User: The target is the HicB-like antitoxin of toxin-antitoxin system domain-containing protein, from bacteria.

Target sequence: MREVIIYHGEDSYWIAECPSLPGCISQGKTKEEAIQNAKEAISCYIHALEEDHLSVPSERFDAMVVAV

Starting antibody Fv, numbered sequentially along each chain: VH: QVQLVQSGAEVKKPGSSVKVSCKASGGSFSTPYRSWVRQAPGQGLEWMGGIFILLDQTNYAQKFQGRVTITADESSAYMELSSLRSEDTAVYYCATPDFARGILSYAYWGQGTLVTVSS VL: DIQMTQSPSTLSASVGDRVTITCRASQNINNYLAWYQQKPGKAPNLLIYKASNLHTGVPSRFSGSGSGTEFTLTISSLQPDDLATYYCQQSNDLSTFGQGTKVEVK

In silico complex, binder last:
């Protein structure tokens, strides 16, 4: 299972990032849409790595939110 | 939308190298993969290789293995082709899928860079 | 490498005709096939991805079908703007383009 970070973007959109796959970012008009689009983006990213015979990055569980 | 802007046309002598750049701009999303496709005059499209930019991982078509190097920085990808021959005369395109929309195929293309190899 | 063979190489048709272009893979590529349109002097434009999905902004007269080794691009009623060269591309194992199909007007 890959962690996904959800946050507000511009123009009332939600942004979804998968930090274990650098640059894997999607959006949606709702949180649910952003999550669904992230699932598809993750699948595409992984397939493209596999089609090129490249290593798929390991899953990470170290995402944190801290006050600074 | 994402725009891919490539460096200008080049004229090269046989045996030399060429390096073409591809800068991504526009859009609110990252484009984490960049590929390079060339087209000789009057010919079809030919995939050369690609890079996962933030992973710095590449793979190349066997035909170009040993002559092509694809690299990237934060906003740009680069393709260098060495030991140029006249049959390397082509338009060189960069292209990227739209992973954010679940599209593995090349939704965005650069404008192309004509490389002419002549003696 | 996976070979991609398009037929026909050149096709002459009238406005309003139904146009069919085929693409054959040398081995199973599941549905990892795309179709592109290219006009002279321009970069290719994505039409179809995953064999049958119409890309945003592409007219509904374009459709794709097939899986495995045999794929078809169909233009239900040819328009003047559809005069171009068409390429298929597999992305199941690295990537390979077909040789192209040039569509001309009678």
């Amino acid at each position: 299972m890959r962690e996904v970070i959800i946050y507000h973007g511009e123009d009332s959109y939600w942004i979804a990032e998968c930090p274990s796959l650098p640059g894997c970012i999607s959006q949606g008009k709702t949180k649910e849409e952003a999550i669904q689009n992230a699932k598809e983006a993750i699948s595409c990213y992984i397939h493209a790595l596999e089609e090129d015979h490249l290593s798929v990055p390991s899953e990470r569980f170290d995402a944190m939110v801290v006050a600074v | 939308q994402v725009q891919l802007v490539q460096s200008g046309a080049e004229v090269k002598k046989p045996g030399s190298s060429v390096k073409v750049s591809c800068k991504a701009s526009g859009g609110s999303f990252s484009t984490p993969y960049r590929s390079w496709v060339r087209q000789a005059p009057g010919q079809g499209l030919e995939w050369m290789g690609g890079i996962f930019i933030l992973l710095d991982q590449t793979n190349y078509a066997q035909k170009f293995q040993g002559r092509v190097t694809i690299t990237a920085d934060e906003s740009s990808a680069y393709m260098e082709l060495s030991s140029l021959r006249s049959e390397d005369t082509a338009v060189y395109y960069c292209a990227t899928p739209d992973f954010a929309r679940g599209i593995l195929s090349y939704a965005y293309w650069g404008q192309g860079t004509l490389v002419t190899v002549s003696s | 490498d996976i070979q991609m063979t398009q037929s026909p190489s050149t096709l002459s048709a009238s406005v309003g005709d139904r146009v069919t272009i085929t693409c054959r893979a040398s081995q199973n590529i599941n549905n990892y096939l795309a179709w592109y349109q290219q006009k002279p002097g321009k970069a290719p434009n994505l039409l179809i991805y995953k064999a049958s999905n119409l890309h945003t902004g592409v007219p509904s007269r374009f459709s794709g079908s097939g899986s495995g080794t045999e794929f078809t691009l169909t233009i239900s009623s040819l328009q003047p703007d559809d005069l171009a060269t068409y390429y298929c591309q597999q992305s199941n194992d690295l990537s390979t383009f077909g040789q192209g199909t040039k569509v001309e007007v009678k």

Model: All structures and effects on binding described here are computational predictions, not experimental measurements.

User: What happens with heavy-chain Phe52Tyr and light-chain Ser91Gly?

Model: The pair is disfavored by the calculation. Tyr52 keeps the phenylalanine's contacts with target Tyr45, Ala48, Leu49 and Leu54 and adds hydrogen bonds to Asp52 and the Ala48 backbone. However, heavy-chain Tyr33 loses its own bond to target Asp52, and Gly91 lacks the serine's backbone bond to target His47. The starting design remains the reference.

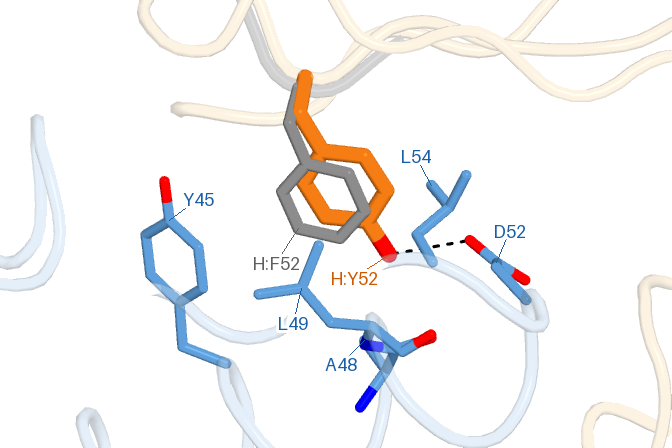
Heavy-chain Phe52Tyr beside target Tyr45, Ala48, Leu49, Asp52 and Leu54, with the old side chain gray, the new one orange and target residues blue. Dashes in these pictures mark polar contacts in a single prediction; the text goes by what most predictions agree on, which may be fewer bonds.

User: And heavy-chain Gln57Asn with Phe99Ile?

Model: This mutant is predicted to be damaging. Asn57 still rests against target Leu54. In CDR-H3, Ile99 keeps target Cys44 and Tyr45 but trades Ala48 for Ala41. A branched side chain may cover this helix less well than a flat ring, though either mutation could be responsible.

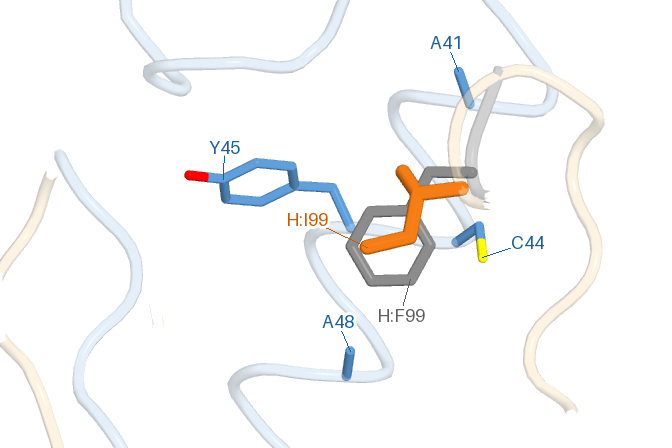
Heavy-chain Phe99Ile with target Ala41, Cys44, Tyr45 and Ala48.

User: What about heavy-chain Phe29Leu, Leu54Gln and Leu104Ile?

Model: The calculation favors the trio, which becomes the reference. Leu29 stays on the target strand at Ile25 and Ser26, though not Gln27. Gln54 still meets target Pro22, and Ile104 still meets Cys44 and His47. Such similar contacts do not explain the gain.

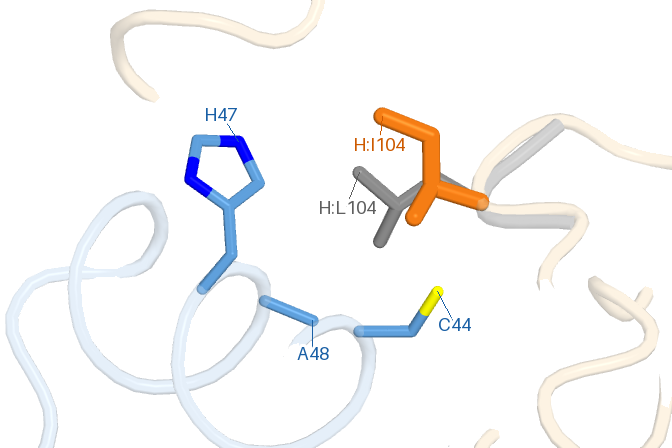
Heavy-chain Leu104Ile with target Cys44, His47 and Ala48.

User: How do heavy-chain Ser30Asn and Leu55Asn fare with light-chain Ser91Gly?

Model: They are predicted to be severely damaging, and the complex cannot be modelled reliably. In the reference, Ser30 hydrogen-bonds to the backbone of target Gly23, Leu55 lies against target Pro22 and Pro57, and Ser91 bonds to target His47. A polar amide may suit those prolines poorly, but that is only one candidate cause.

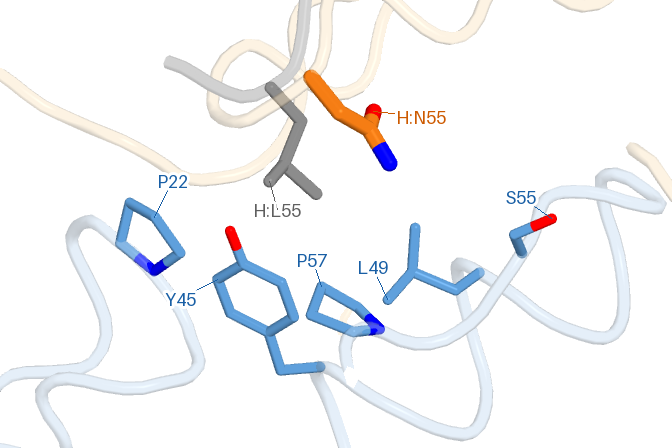
Heavy-chain Leu55Asn, laid onto the earlier design's pose, near target Pro22, Tyr45, Leu49 and Pro57.

User: Suppose heavy-chain Ser30Asn comes with heavy-chain Leu55Tyr and light-chain Tyr32Leu?

Model: That combination is strongly disfavored, again without a trustworthy pose. It alters the same heavy-chain sites and removes the light-chain ring that lies against target His47. Both this mutant and the previous one carry Asn30, so the blame cannot be pinned on position 55.

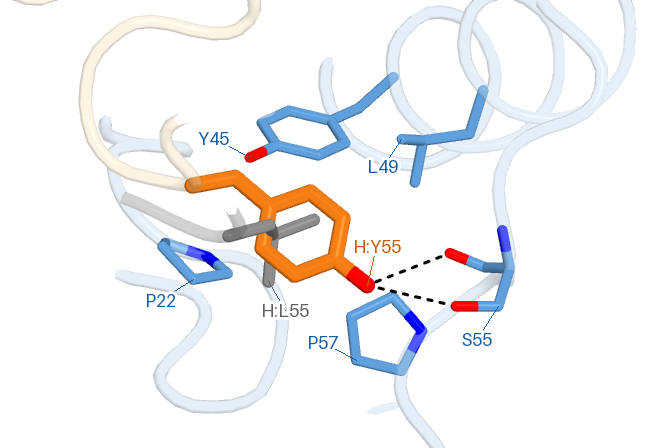
Heavy-chain Leu55Tyr near target Pro22, Tyr45, Leu49 and Pro57.

User: What does light-chain Tyr32Arg do alone?

Model: It is predicted to be damaging. Arginine keeps contact with target His47, hydrogen-bonds to it and forms a salt bridge with target Glu51, while light-chain Ser91 loses its backbone bond to His47. The new polar links apparently fail to repay the loss of that bond and the ring.

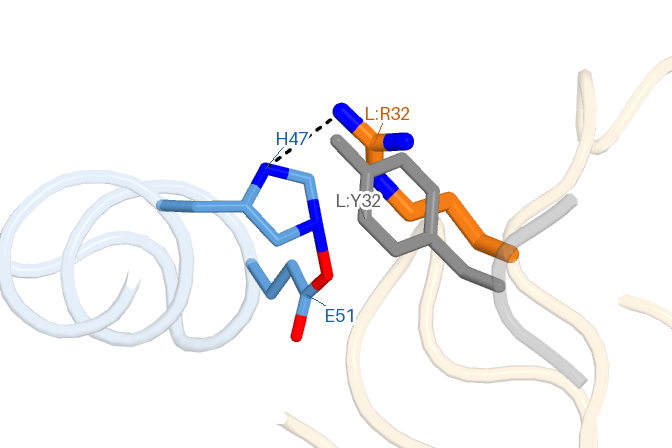
Light-chain Tyr32Arg with target His47 and Glu51.

User: And heavy-chain Ser30Pro with Thr58Ala?

Model: These are predicted to be advantageous, and both enter the reference. Pro30 replaces the serine's hydrogen bond with packing against target Gly23 and Ile25, while position 58 only grazes target Leu54 before and after. The heavy-chain Ala100 backbone also gains a bond to target Ser26. Proline may steady CDR-H1, although its contribution is not isolated.

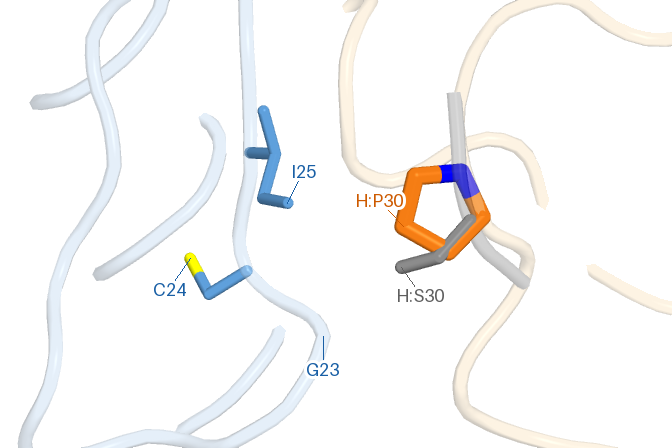
Heavy-chain Ser30Pro with target Gly23, Cys24 and Ile25.

User: What comes of heavy-chain Pro32Leu plus light-chain Tyr32Phe?

Model: The calculation strongly disfavors them. Leu32 touches target Gly23 and Tyr45 as proline does, and Phe32 stays on target His47. Heavy-chain Ala100 loses its bond to target Ser26, but the contacts hardly explain so large a drop. Proline's rigidity or tyrosine's hydroxyl may matter.

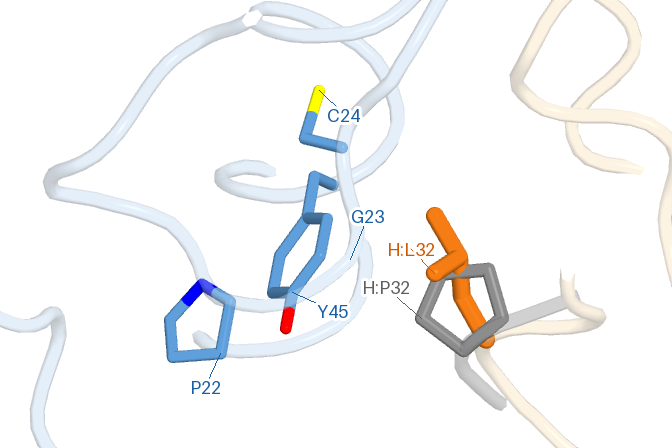
Heavy-chain Pro32Leu with target Pro22, Gly23, Cys24 and Tyr45.

User: How about heavy-chain Phe99Leu by itself?

Model: It is disfavored. The reference phenylalanine spans target Ala41, Cys44, Tyr45 and Ala48, whereas leucine reaches only Cys44 and Tyr45. The backbone bonds from heavy-chain Ala100 and light-chain Ser91 also disappear. Together with the isoleucine mutant, this suggests that the helix face needs a broad ring, beyond simple hydrophobicity.

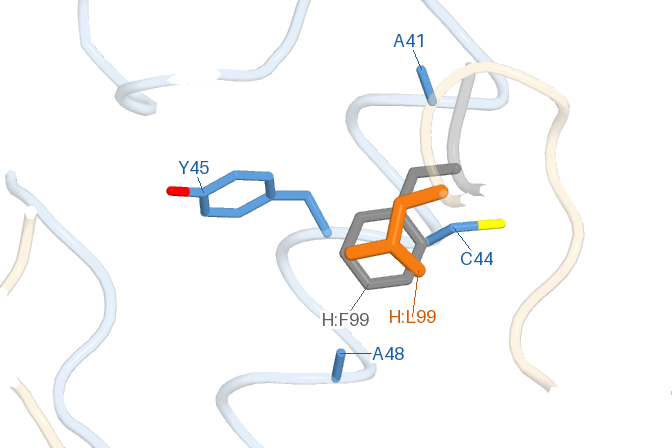
Heavy-chain Phe99Leu with target Ala41, Cys44, Tyr45 and Ala48.

User: What if heavy-chain Leu29Arg accompanies Phe52Tyr?

Model: Heavy damage is predicted. Arg29 only skims target Ile25 and Gln27, giving up leucine's packing on the strand. Tyr52 hydrogen-bonds to target Asp52 and the backbones of Ala48 and Leu49, while heavy-chain Tyr33 stops packing against Asp52. The two tyrosines may compete for that acid, though the arginine could also account for the loss.

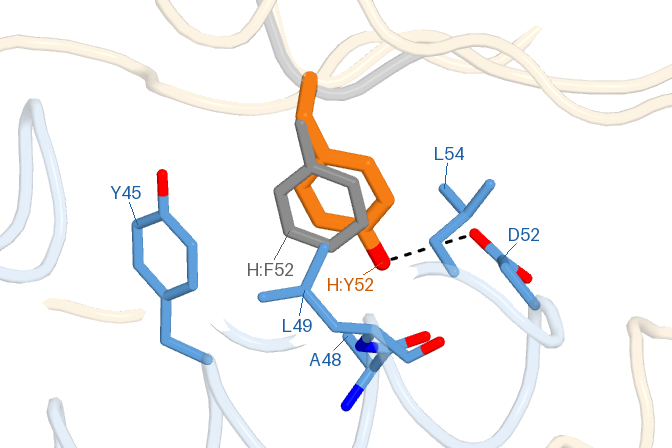
Heavy-chain Phe52Tyr with target Tyr45, Ala48, Leu49, Asp52 and Leu54.

User: And heavy-chain Ile104Thr?

Model: It is predicted to be tolerated, with essentially no change, and the reference keeps isoleucine. Threonine holds on to target Cys44 but lets go of His47, suggesting that this position's contact with the histidine contributes little.

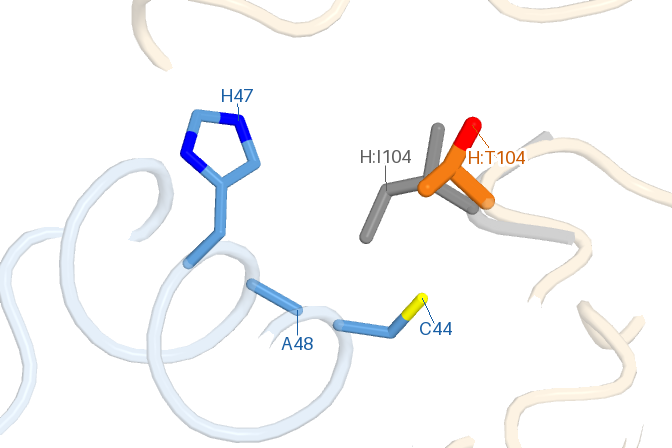
Heavy-chain Ile104Thr with target Cys44, His47 and Ala48.

User: What about heavy-chain Gly50Ala and Ile104Trp with light-chain Asn92Asp?

Model: This set is sharply disfavored. Trp104 keeps target Cys44 but shifts from His47 to Tyr45 and Ala48, and Ala50 loses glycine's faint touch on target Asp52. Asp92 hydrogen-bonds to target His47 but brings negative charge close to Glu51. CDR-H3 gains bonds to the target strand, while heavy-chain Tyr33 loses target Asp52. Crowding and charge repulsion are both plausible causes.

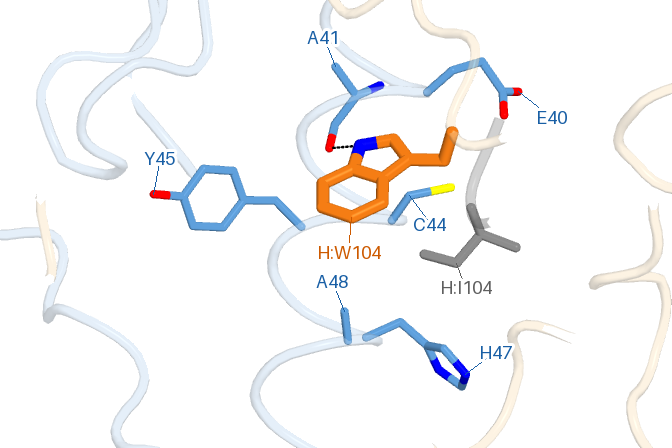
Heavy-chain Ile104Trp with target Cys44, Tyr45, His47 and Ala48.

User: How do heavy-chain Gly50Ser, Gln54Pro and Ala100Leu turn out?

Model: They are predicted to be very damaging, and no dependable pose emerges. In the reference, Gly50 brushes target Asp52, Gln54 meets target Pro22, and Ala100 bonds to target Ser26. Added bulk or a proline-constrained CDR-H2 could disturb the fit, but there are no reliable contacts to judge by.

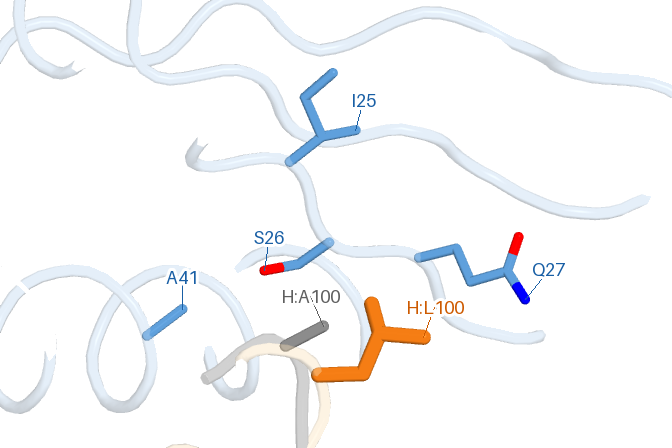
Heavy-chain Ala100Leu near target Ile25, Ser26, Gln27 and Ala41.

User: And heavy-chain Phe52Ile, Asn59Lys and Ala100Gly?

Model: The calculation weighs heavily against them, leaving the binding pose uncertain. They remove the ring covering target Tyr45, Ala48, Leu49 and Leu54, replace the asparagine that bonds to the target Asp52 backbone, and probably loosen CDR-H3. Their effects cannot be separated.

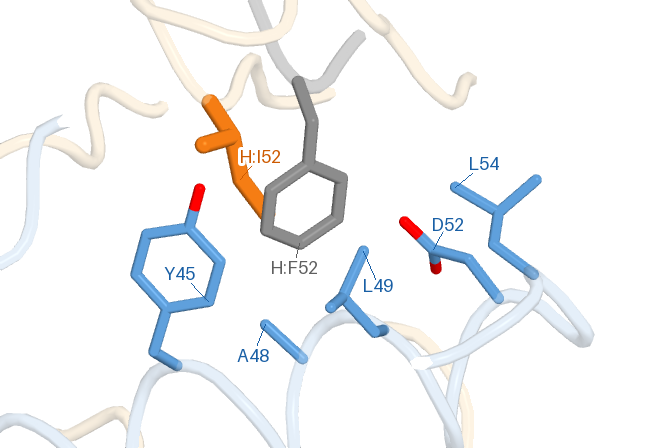
Heavy-chain Phe52Ile near target Tyr45, Ala48, Leu49 and Leu54.

User: What does heavy-chain Tyr33Lys do?

Model: It is favored by the calculation and joins the reference. Tyrosine packs against and hydrogen-bonds to target Asp52, whereas lysine forms salt bridges with both Glu51 and Asp52. A flexible positive side chain seems well matched to these neighboring acids. The bond from heavy-chain Ala100 to target Ser26 vanishes, so it appears dispensable.

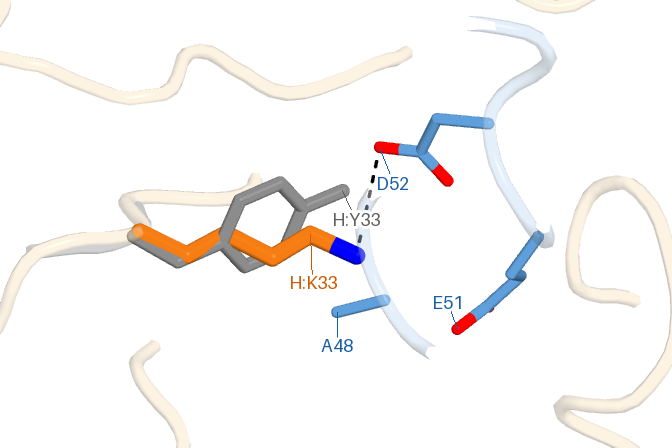
Heavy-chain Tyr33Lys with target Ala48, Glu51 and Asp52.

User: And heavy-chain Phe52Asn?

Model: The prediction is that it is damaging. Asparagine hydrogen-bonds to target Tyr45 and still touches Leu49, but abandons Ala48 and Leu54. Heavy-chain Pro30 and Pro32 also slip off target Gly23. As the tyrosine mutants hint, hydrogen bonds seem to offer no advantage over a plain aromatic ring on this largely nonpolar patch.

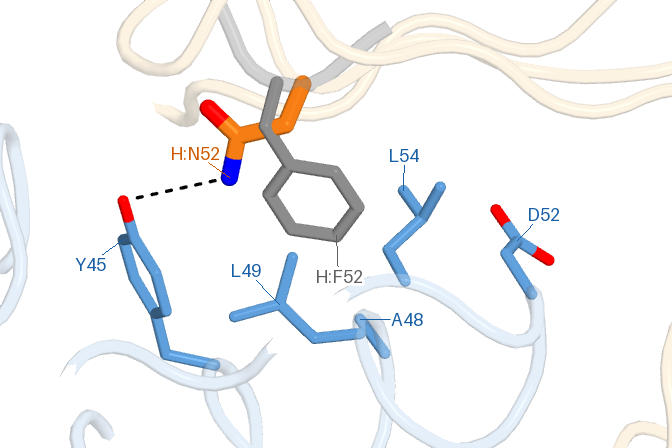
Heavy-chain Phe52Asn with target Tyr45, Ala48, Leu49 and Leu54.

User: What happens with heavy-chain Leu55Pro and light-chain Tyr32Trp?

Model: This pair is strongly disfavored. In the reference, Leu55 nestles among target Pro22, Tyr45, Leu49 and Pro57, while proline makes no lasting contact. Trp32 remains on target His47. Vacating that hydrophobic site is a likely cause, though tryptophan may contribute.

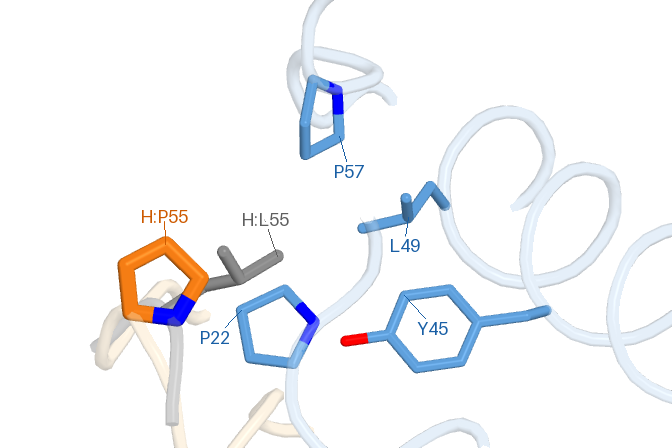
Heavy-chain Leu55Pro with target Pro22, Tyr45, Leu49 and Pro57.

User: How about heavy-chain Ser28Asn with Gln57Met?

Model: They are predicted to be tolerated, with no clear change, and are not carried forward. Position 28 only grazes target Gln27 either way. Met57 keeps target Leu54 and additionally reaches Ser55, without evident benefit.

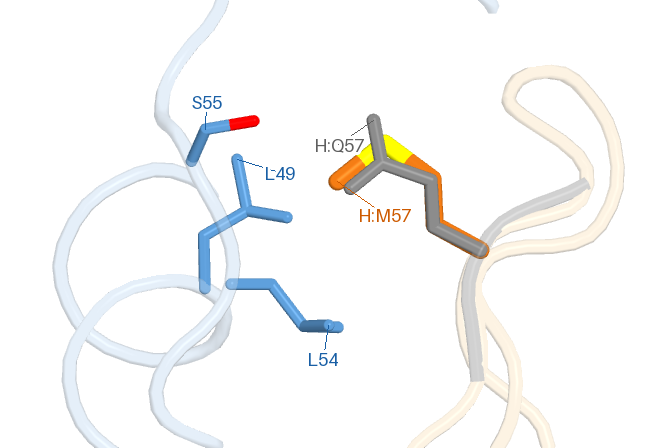
Heavy-chain Gln57Met with target Leu49, Leu54 and Ser55.

User: Which design comes out best overall?

Model: It carries heavy-chain Phe29Leu, Ser30Pro, Tyr33Lys, Leu54Gln, Thr58Ala and Leu104Ile, with the light chain unchanged. The calculation favors it far above the start and models its interface confidently.

Final sequence: VH: QVQLVQSGAEVKKPGSSVKVSCKASGGSLPTPKRSWVRQAPGQGLEWMGGIFIQLDQANYAQKFQGRVTITADESSAYMELSSLRSEDTAVYYCATPDFARGIISYAYWGQGTLVTVSS VL: DIQMTQSPSTLSASVGDRVTITCRASQNINNYLAWYQQKPGKAPNLLIYKASNLHTGVPSRFSGSGSGTEFTLTISSLQPDDLATYYCQQSNDLSTFGQGTKVEVK

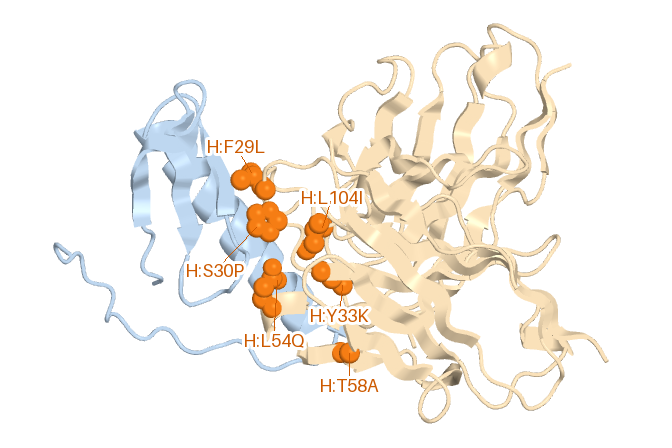
The final complex, with the target pale blue, the binder pale orange and side chains that differ from the start as orange spheres.

User: What does this target want from a binder?

Model: The predictions favor nonpolar coverage of the target helix from Ala41 to Leu49, with phenylalanines at heavy-chain 52 and 99. They also favor lysine at heavy-chain 33, facing target Glu51 and Asp52. Single mutations support each of these choices, as well as tyrosine over arginine at light-chain 32, against target His47.

Evidence from combined mutations is less direct. It favors heavy-chain Leu55 between target Pro22 and Pro57, heavy-chain Pro30 and Pro32 around target Gly23, and heavy-chain Leu29 on the target strand. Heavy-chain 104 accepts a compact isoleucine or threonine beside target Cys44.

The predictions argue against shrinking the aromatic rings at heavy-chain 52 and 99 or sacrificing their packing for polar contacts. More tentatively, they discourage bulk at heavy-chain 50 or 104, losing the backbone bond from light-chain Ser91 to target His47, and placing negative charge near target Glu51.